# Fitting a minibinder to a YbjN domain protein

How do you grip a surface that is partly oily and partly polar? The site on this YbjN domain-containing protein from Sphingomonadaceae combines hydrophobic side chains, a lysine and loops with accessible backbone. Covering the oily parts displaces water favorably, but any polar group buried along the way needs a new partner.

Target sequence: MVRKLIVASFAALLLTGAAHAQSIAATSPQGIVSAMQGAGYKAVLGKDSTGDPMISSGASGSNFVIYFYGCTKNLACKTVQFSTSYTGSTPSLARMNEWNATKRWGQAYVTDNGAARVQMDVDLEQGGMTRALFIDNVEYWVAAMAAFEKFIATK

The starting binder, 89 residues long: MKLIFSFDYSDDMTNDEISEKIFEMLEELAEAGDLDEDDSDEVFILYNIAWAIADPDITDEEFDNVLNSFGLDASKFVRDDDGNFYELD

Structure prediction before any mutation:
């Protein structure tokens, strides 16, 4: 009667199990910070004036902010918005309409204080998105921000 | 070592499921008198530390940077593989 023969080598199946990287979602501002830092972007987590998460970042010598929306008690947010404002000039409303009519990335307007603002919303509901897709959105934003700076500098 | 919090998560959970576990942990701390749930800064810090703990790819250096970013001395804290977060004496 064989009672203690051989321990089955099922440990190999556990060792080959792939850990999935968490998707990028607005529920984890720290996950967004980590993804951005891993891609070489500055990312500093803080809070906005309403207590919601906010990430401070920058690219190509210009600063921008990521706002969080759809939050419950300032946590577990649903979407984000990339945003920056420029106070050095006040484009005409016609100029802003031209931007919005001709550019696909980044919505722009003139604030009540005369700043030129450009922003881009990203939906992160329904399980969020892959890290690679989120960083691709950051790259679109950085390009939009650079294009907007050039656009408002010429008129 | 003083246990700061413990939460029960797994690498197979969705972000929504992990978020629910973190809220459960925060509620447990509040019921125990270990967290003032109206202290929005402490709640925010603990919420985000828990997310860093749940990140399967985070390195020890990256985790220390998370703690330091909240003004904590990372050398005074340790995490384990079971979702526990401790302050060293």
């Amino acid at each position: 009667m064989v009672r203690k023969l051989i321990v089955a080598s099922f440990a190999a199946l556990l060792l080959t199990g792939a850990a999935h990287a968490q998707s990028i979602a607005a529920t984890s501002p720290q996950g967004i910070v980590s993804a951005m830092q891993g891609a070489g972007y500055k990312a500093v987590l803080g809070k906005d004036s309403t207590g919601d998460p906010m990430i401070s970042s920058g690219a190509s010598g210009s600063n921008f902010v990521i706002y969080f929306y759809g939050c419950t008690k300032n946590l577990a947010c649903k979407t984000v918005q990339f945003s920056t404002s420029y106070t050095g000039s006040t484009p005409s409303l016609a100029r802003m309409n031209e931007w919005n009519a001709t550019k696909r990335w980044g919505q722009a307007y003139v604030t009540d204080n005369g700043a030129a603002r450009v922003q881009m919303d990203v939906d992160l509901e329904q399980g969020g998105m892959t890290r690679a897709l989120f960083i691709d959105n950051v790259e679109y934003w950085v390009a939009a921000m650079a294009a907007f700076e050039k656009f408002i500098a010429t008129k | 070592m003083k246990l700061i919090f413990s939460f029960d998560y797994s690498d197979d959970m969705t972000n929504d499921e992990i978020s629910e576990k973190i809220f459960e942990m925060l509620e447990e701390l509040a019921e125990a008198g270990d967290l003032d749930e109206d202290d929005s800064d402490e709640v925010f810090i603990l919420y985000n530390i828990a997310w860093a703990i749940a990140d399967p790819d985070i390195t020890d250096e990256e985790f220390d940077n998370v703690l330091n970013s909240f003004g904590l001395d990372a050398s005074k804290f340790v995490r384990d593989d079971d979702g526990n977060f401790y302050e060293l004496d």

The binder's second helix supplies much of the starting interface, flanked by its first and third. Each trial makes one replacement in the template, meaning the best design so far. All structures and outcomes here come from computation, and none is a measurement.

1. In this binder, W51M is predicted to reduce binding. W51, on the second helix, rests against target T27 and S28 and hydrogen bonds to the T27 backbone. Methionine keeps the packing but has no counterpart to the indole NH, so that bond disappears. Binder Y47 also loses its bond to the backbone of target A76, suggesting that the tryptophan helps seat its neighbor. W51 stays.

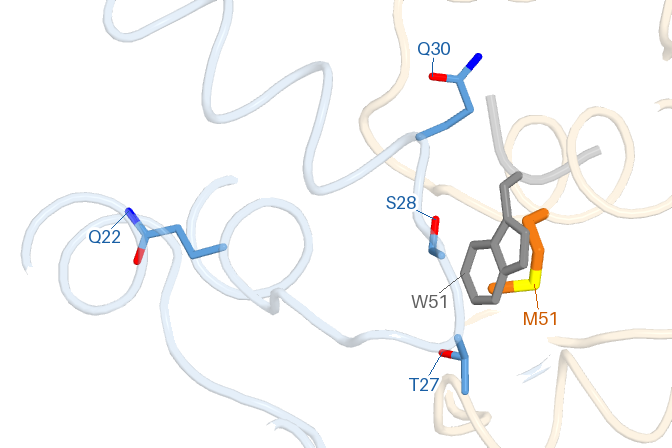
W51M near target Q22, T27, S28 and Q30, with the old side chain in gray, the new one in orange and target residues in blue. These views use one predicted model apiece and draw its polar contacts as dashes; the description keeps to bonds found in a majority of the models.

2. The V78A variant is expected to leave the binder about as able to bind the target. Position 78 is on the binder's second strand, and neither valine nor the smaller alanine makes lasting contact with the target. The template keeps valine.

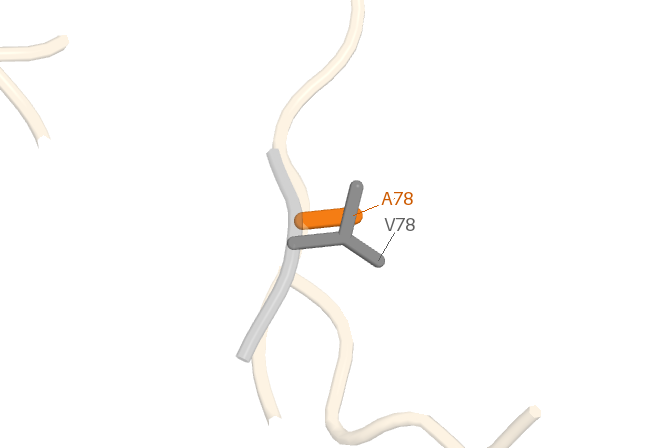
V78A, with no target residue close enough to be drawn.

3. Upon F44L, the complex is predicted to form far less readily. F44, on the second helix, spreads its ring across target L45, K47 and P53. Leucine holds on to K47 alone. New contacts appear elsewhere, from binder W51 to target Q22 and binder D57 to target A21, without making up the difference. This patch seems to need a broad, flat side chain as well as a hydrophobic one, and F44 remains.

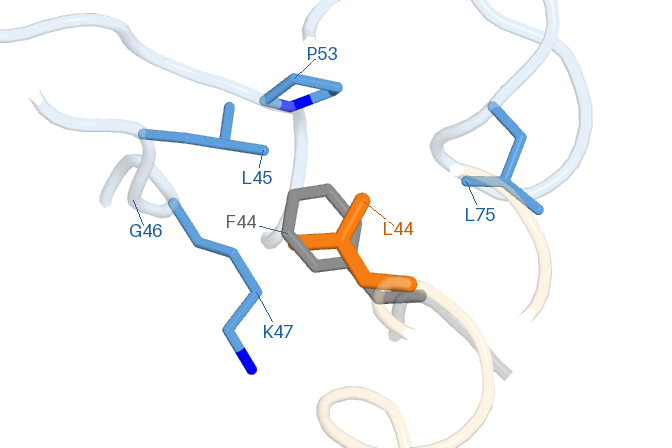
F44L beside target L45, G46, K47, P53 and L75.

4. Bottom line on N48Q: much poorer predicted binding. N48 sits a helical turn beyond F44 and lies against target L45. Glutamine offers the same amide on a longer stem and still reaches L45, but binder F70 loses its own contact with that leucine. The extra methylene may crowd a closely fitted spot. The replacement is dropped.

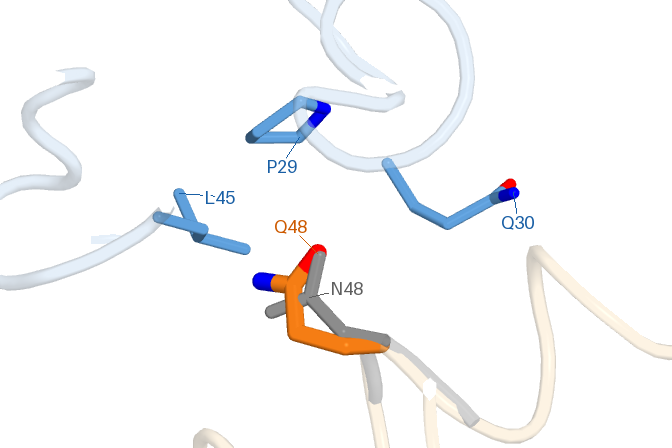
N48Q with target P29, Q30 and L45.

5. The modeling suggests that Y47L, versus the template, greatly loosens binding. Y47, on the second helix, hydrogen bonds to the backbone of target T27 and A76 while leaning on target L75. Leucine has neither the hydroxyl nor the reach for that arrangement. The variant yields no reliable placement on the target, so its contacts cannot be read. Tyrosine stays.

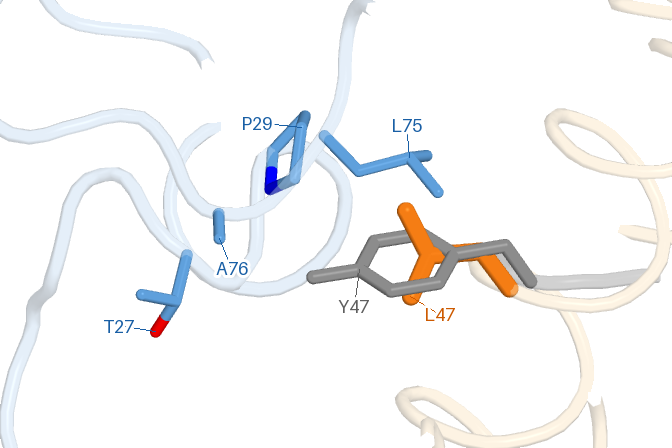
Y47L near target T27, P29, L75 and A76.

6. I58M is predicted to boost binding. I58 lies in a binder loop after the second helix and has no persistent contact with the target. Methionine, longer and unbranched, just grazes target S34. Its flexibility may let it settle along the rim of the site, though so light a touch is an incomplete explanation. The I58M design becomes the template.

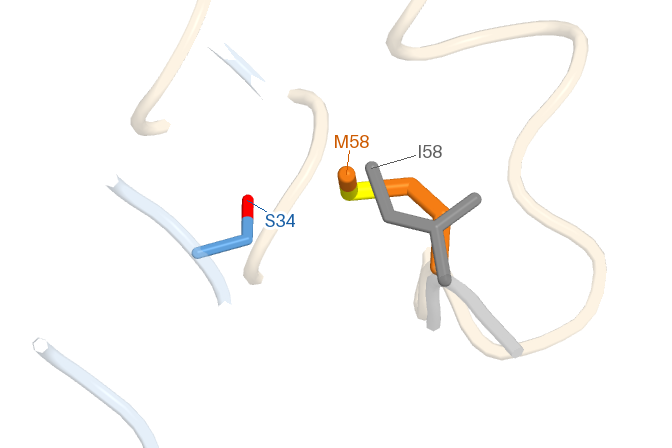
I58M next to target S34.

7. With Y86W, the binder should be about as able to bind the target, by prediction. Neither ring engages the target from this position on the binder's third strand, so the added aromatic surface has nothing there to cover. Y86 is retained.

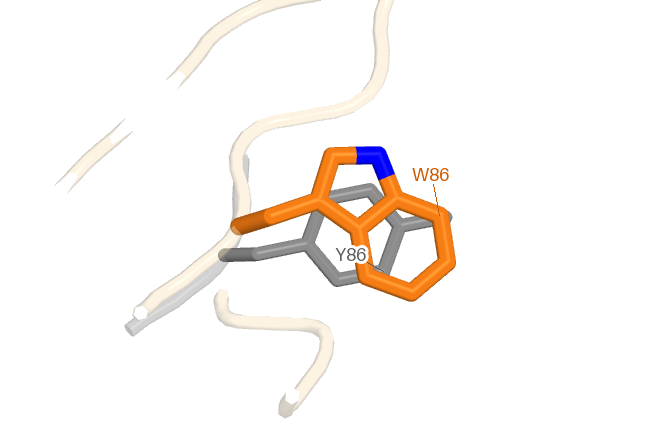
Y86W, with no target residue near enough to show.

8. Upon D82N, the modeled complex forms about as readily. The replacement removes a negative charge from a binder loop while preserving the side chain's shape. Neither residue has a regular partner on the target, and the template is unchanged.

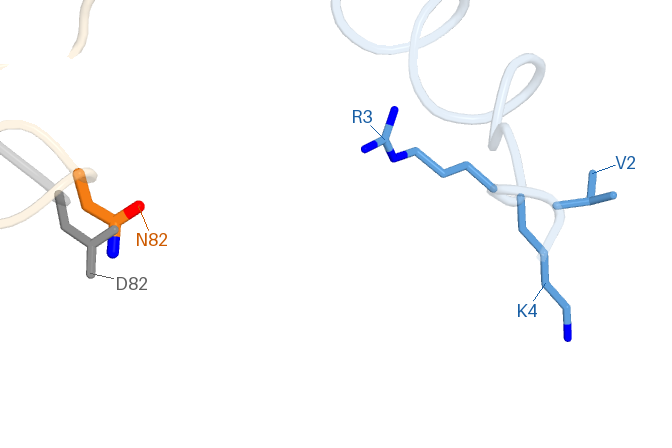
D82N with target V2, R3 and K4.

9. Bottom line on V78A, now in the template carrying M58: predicted binding is essentially unaffected. As before, this strand position stays clear of the target with either side chain. Valine is kept.

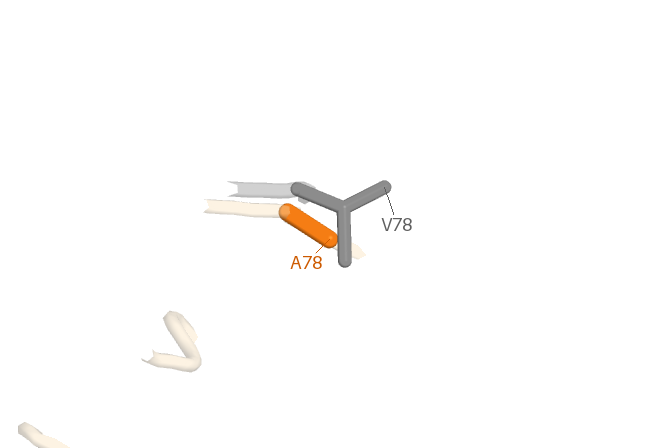
V78A in the M58 template, with no target residue within drawing range.

10. The modeled complex suggests that N48Q greatly loosens binding in this template too. Here N48 hydrogen bonds to the backbone of target Q30 and packs against Q30 and L45. Glutamine keeps the bond and the L45 contact, but its packing shifts from Q30 to target P29. A surviving hydrogen bond is therefore no guarantee of a good fit. Both attempts point to side-chain length as the likely problem, and N48 stays.

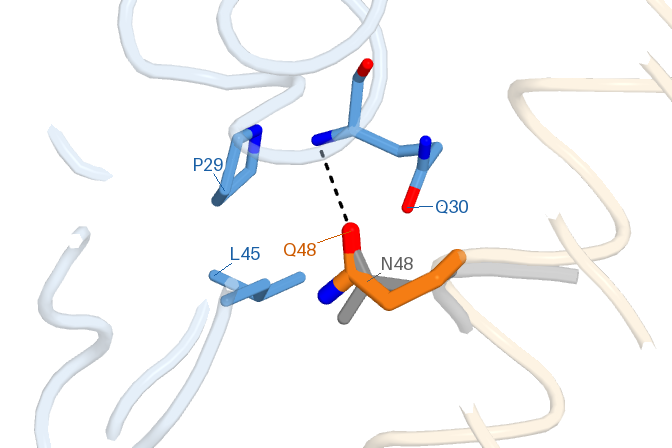
N48Q in the M58 template, beside target P29, Q30 and L45.

11. In this binder, Y47R is predicted to reduce binding sharply. The template's tyrosine bonds to the backbone of target T27 and A76 and nestles against T27 and L75. Arginine has length and can donate hydrogen bonds, yet the model finds no dependable way to dock this variant. A flexible, charged chain is probably a poor substitute for a rigid ring that holds its donor in place. Y47 remains.

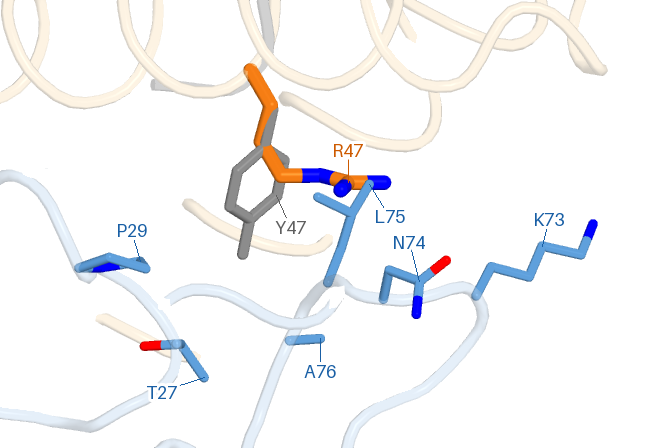
Y47R, with the variant overlaid on the earlier design's pose, near target T27, P29, K73, N74, L75 and A76.

12. The F23L variant is predicted to leave the binder better able to bind the target. F23, on the first helix, packs against target L75 and A76, whereas leucine only brushes them. The contacts alone do not explain why less would be better. One possibility is that a smaller hydrophobic side chain gives this target loop room to settle against the nearby binder Y47. L23 joins M58 in the template.

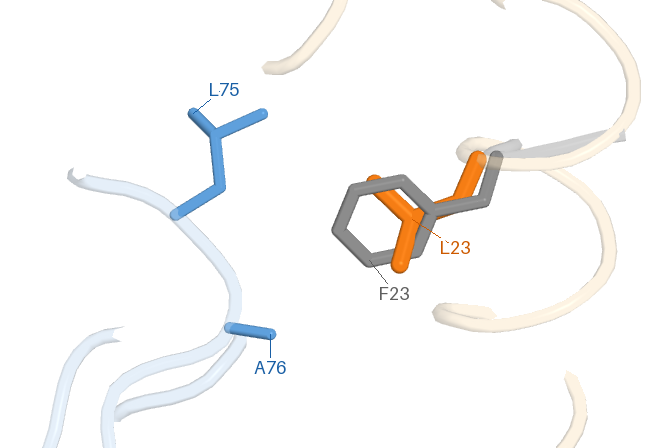
F23L facing target L75 and A76.

13. Upon F70L, the complex is expected to form less readily. F70, on the third helix, covers target L45, which leucine scarcely reaches. The chemical change is the same as at position 23, but here the ring's bulk seems necessary to close the gap. F70 is kept.

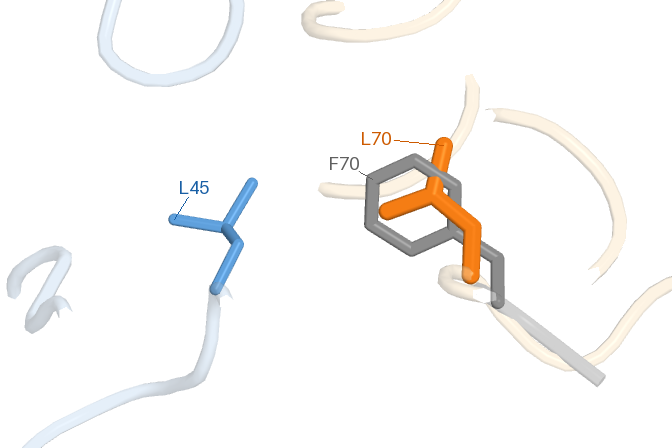
F70L beside target L45, with the old binder overlaid on the new pose.

14. Bottom line on V66I: poorer predicted binding. V66, also on the third helix, sits against target Q30, and isoleucine does the same. The contacts offer no clear cause, although the added carbon may be awkward to accommodate against that polar residue. Valine stays.

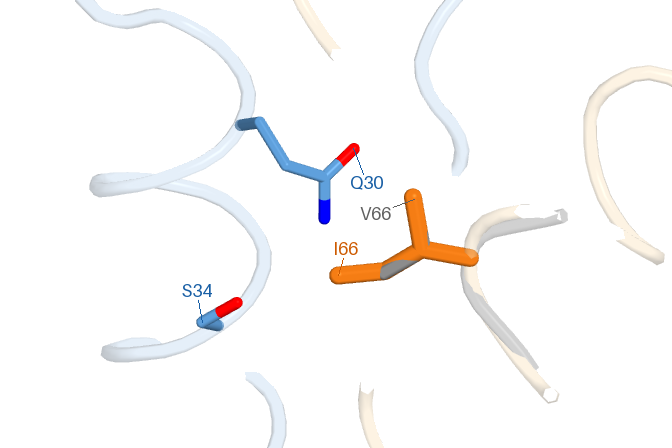
V66I near target Q30 and S34.

15. The modeled complex suggests that I18V does little to change binding. I18, on the first helix, has no sustained contact with the target, and the shorter valine makes only a glancing one with target Q22. That appears too marginal to matter, and the template keeps I18.

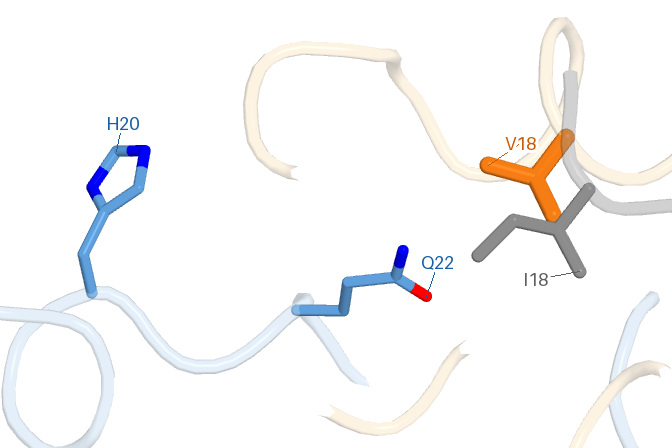
I18V with target H20 and Q22.

16. Y47E is predicted to reduce binding severely. Once more the binder gives up the tyrosine that links the backbone of target T27 and A76 and lies against L75, and no trustworthy complex emerges. Charged glutamate cannot donate a hydrogen bond and is costly to bury beside a leucine. Leucine, arginine and glutamate all lack tyrosine's combination of ring and hydroxyl, which is plausibly what this spot requires. Y47 stays.

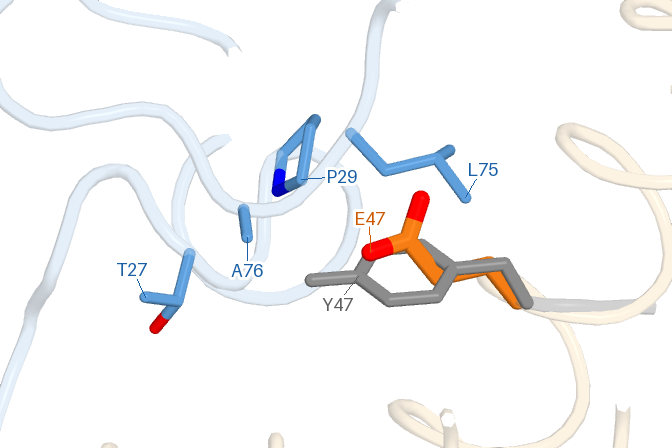
Y47E, with the variant placed on the earlier design's pose, near target T27, P29, L75 and A76.

17. The D41I variant is expected to leave the binder less able to bind the target. D41, on the second helix, forms a salt bridge with target K47. Isoleucine has no charge to offer and hardly meets the lysine. Binder S40 picks up hydrogen bonds to K47, including through its own backbone, but these neutral partners apparently cannot replace the ion pair. D41 is retained.

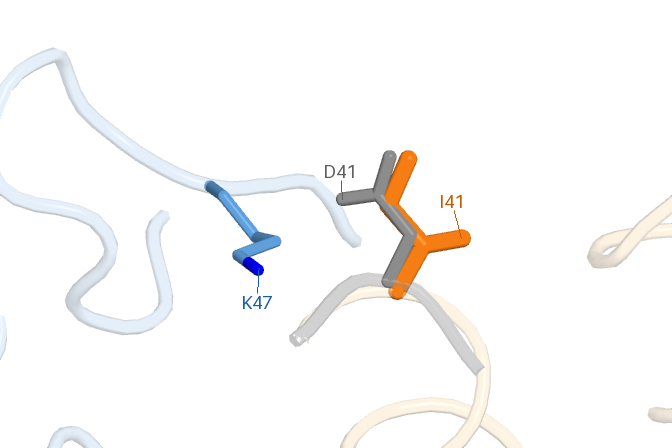
D41I opposite target K47.

18. Upon D12E, the complex is predicted to form about as readily. The replacement lengthens an acidic side chain in a binder loop, and neither version stays in contact with the target. The template keeps D12.

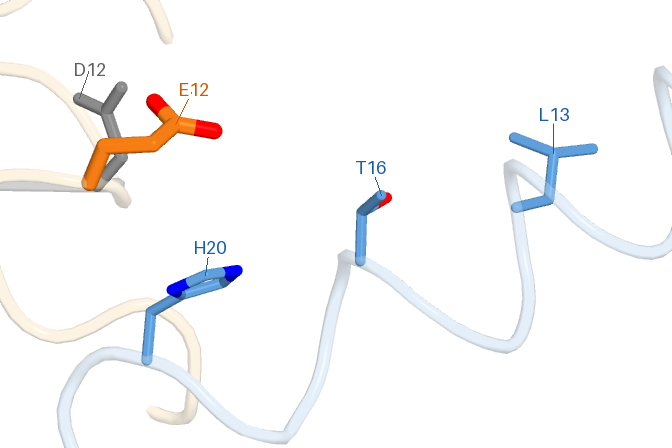
D12E with target L13, T16 and H20.

The best design overall is F23L+I58M. It has a confidently modeled interface and is predicted to bind far better than the starting binder.

Final sequence: MKLIFSFDYSDDMTNDEISEKILEMLEELAEAGDLDEDDSDEVFILYNIAWAIADPDMTDEEFDNVLNSFGLDASKFVRDDDGNFYELD

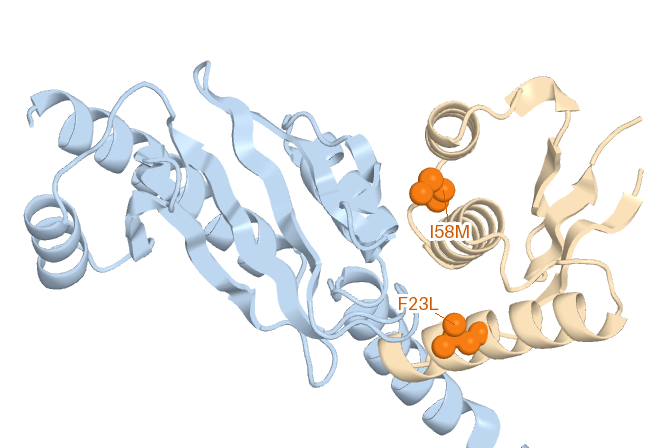
The whole final complex, with the target in pale blue, the binder in pale orange and the side chains that differ from the start as orange spheres.

So what does this target want? The predictions favor an interface built around the binder's second helix. Y47 and W51 supply aromatic rings that also hydrogen bond to the target's loop backbone, at T27 and A76 for the tyrosine and T27 for the tryptophan. F44 lays a broad ring over target L45, K47 and P53, and F70 adds cover for L45 from the third helix. N48 provides a short amide beside target Q30, and D41 a negative charge for target K47.

Around that core, the predictions favor leucine over phenylalanine at binder position 23, methionine over isoleucine at 58 and valine over isoleucine at 66. They argue against trading the rings at 44, 47, 51 or 70 for aliphatic chains, putting a charge at 47, lengthening 48 or making 41 hydrophobic. The modest replacements at 12, 18, 78, 82 and 86, which have little or no contact with the target, leave predicted binding about where it was.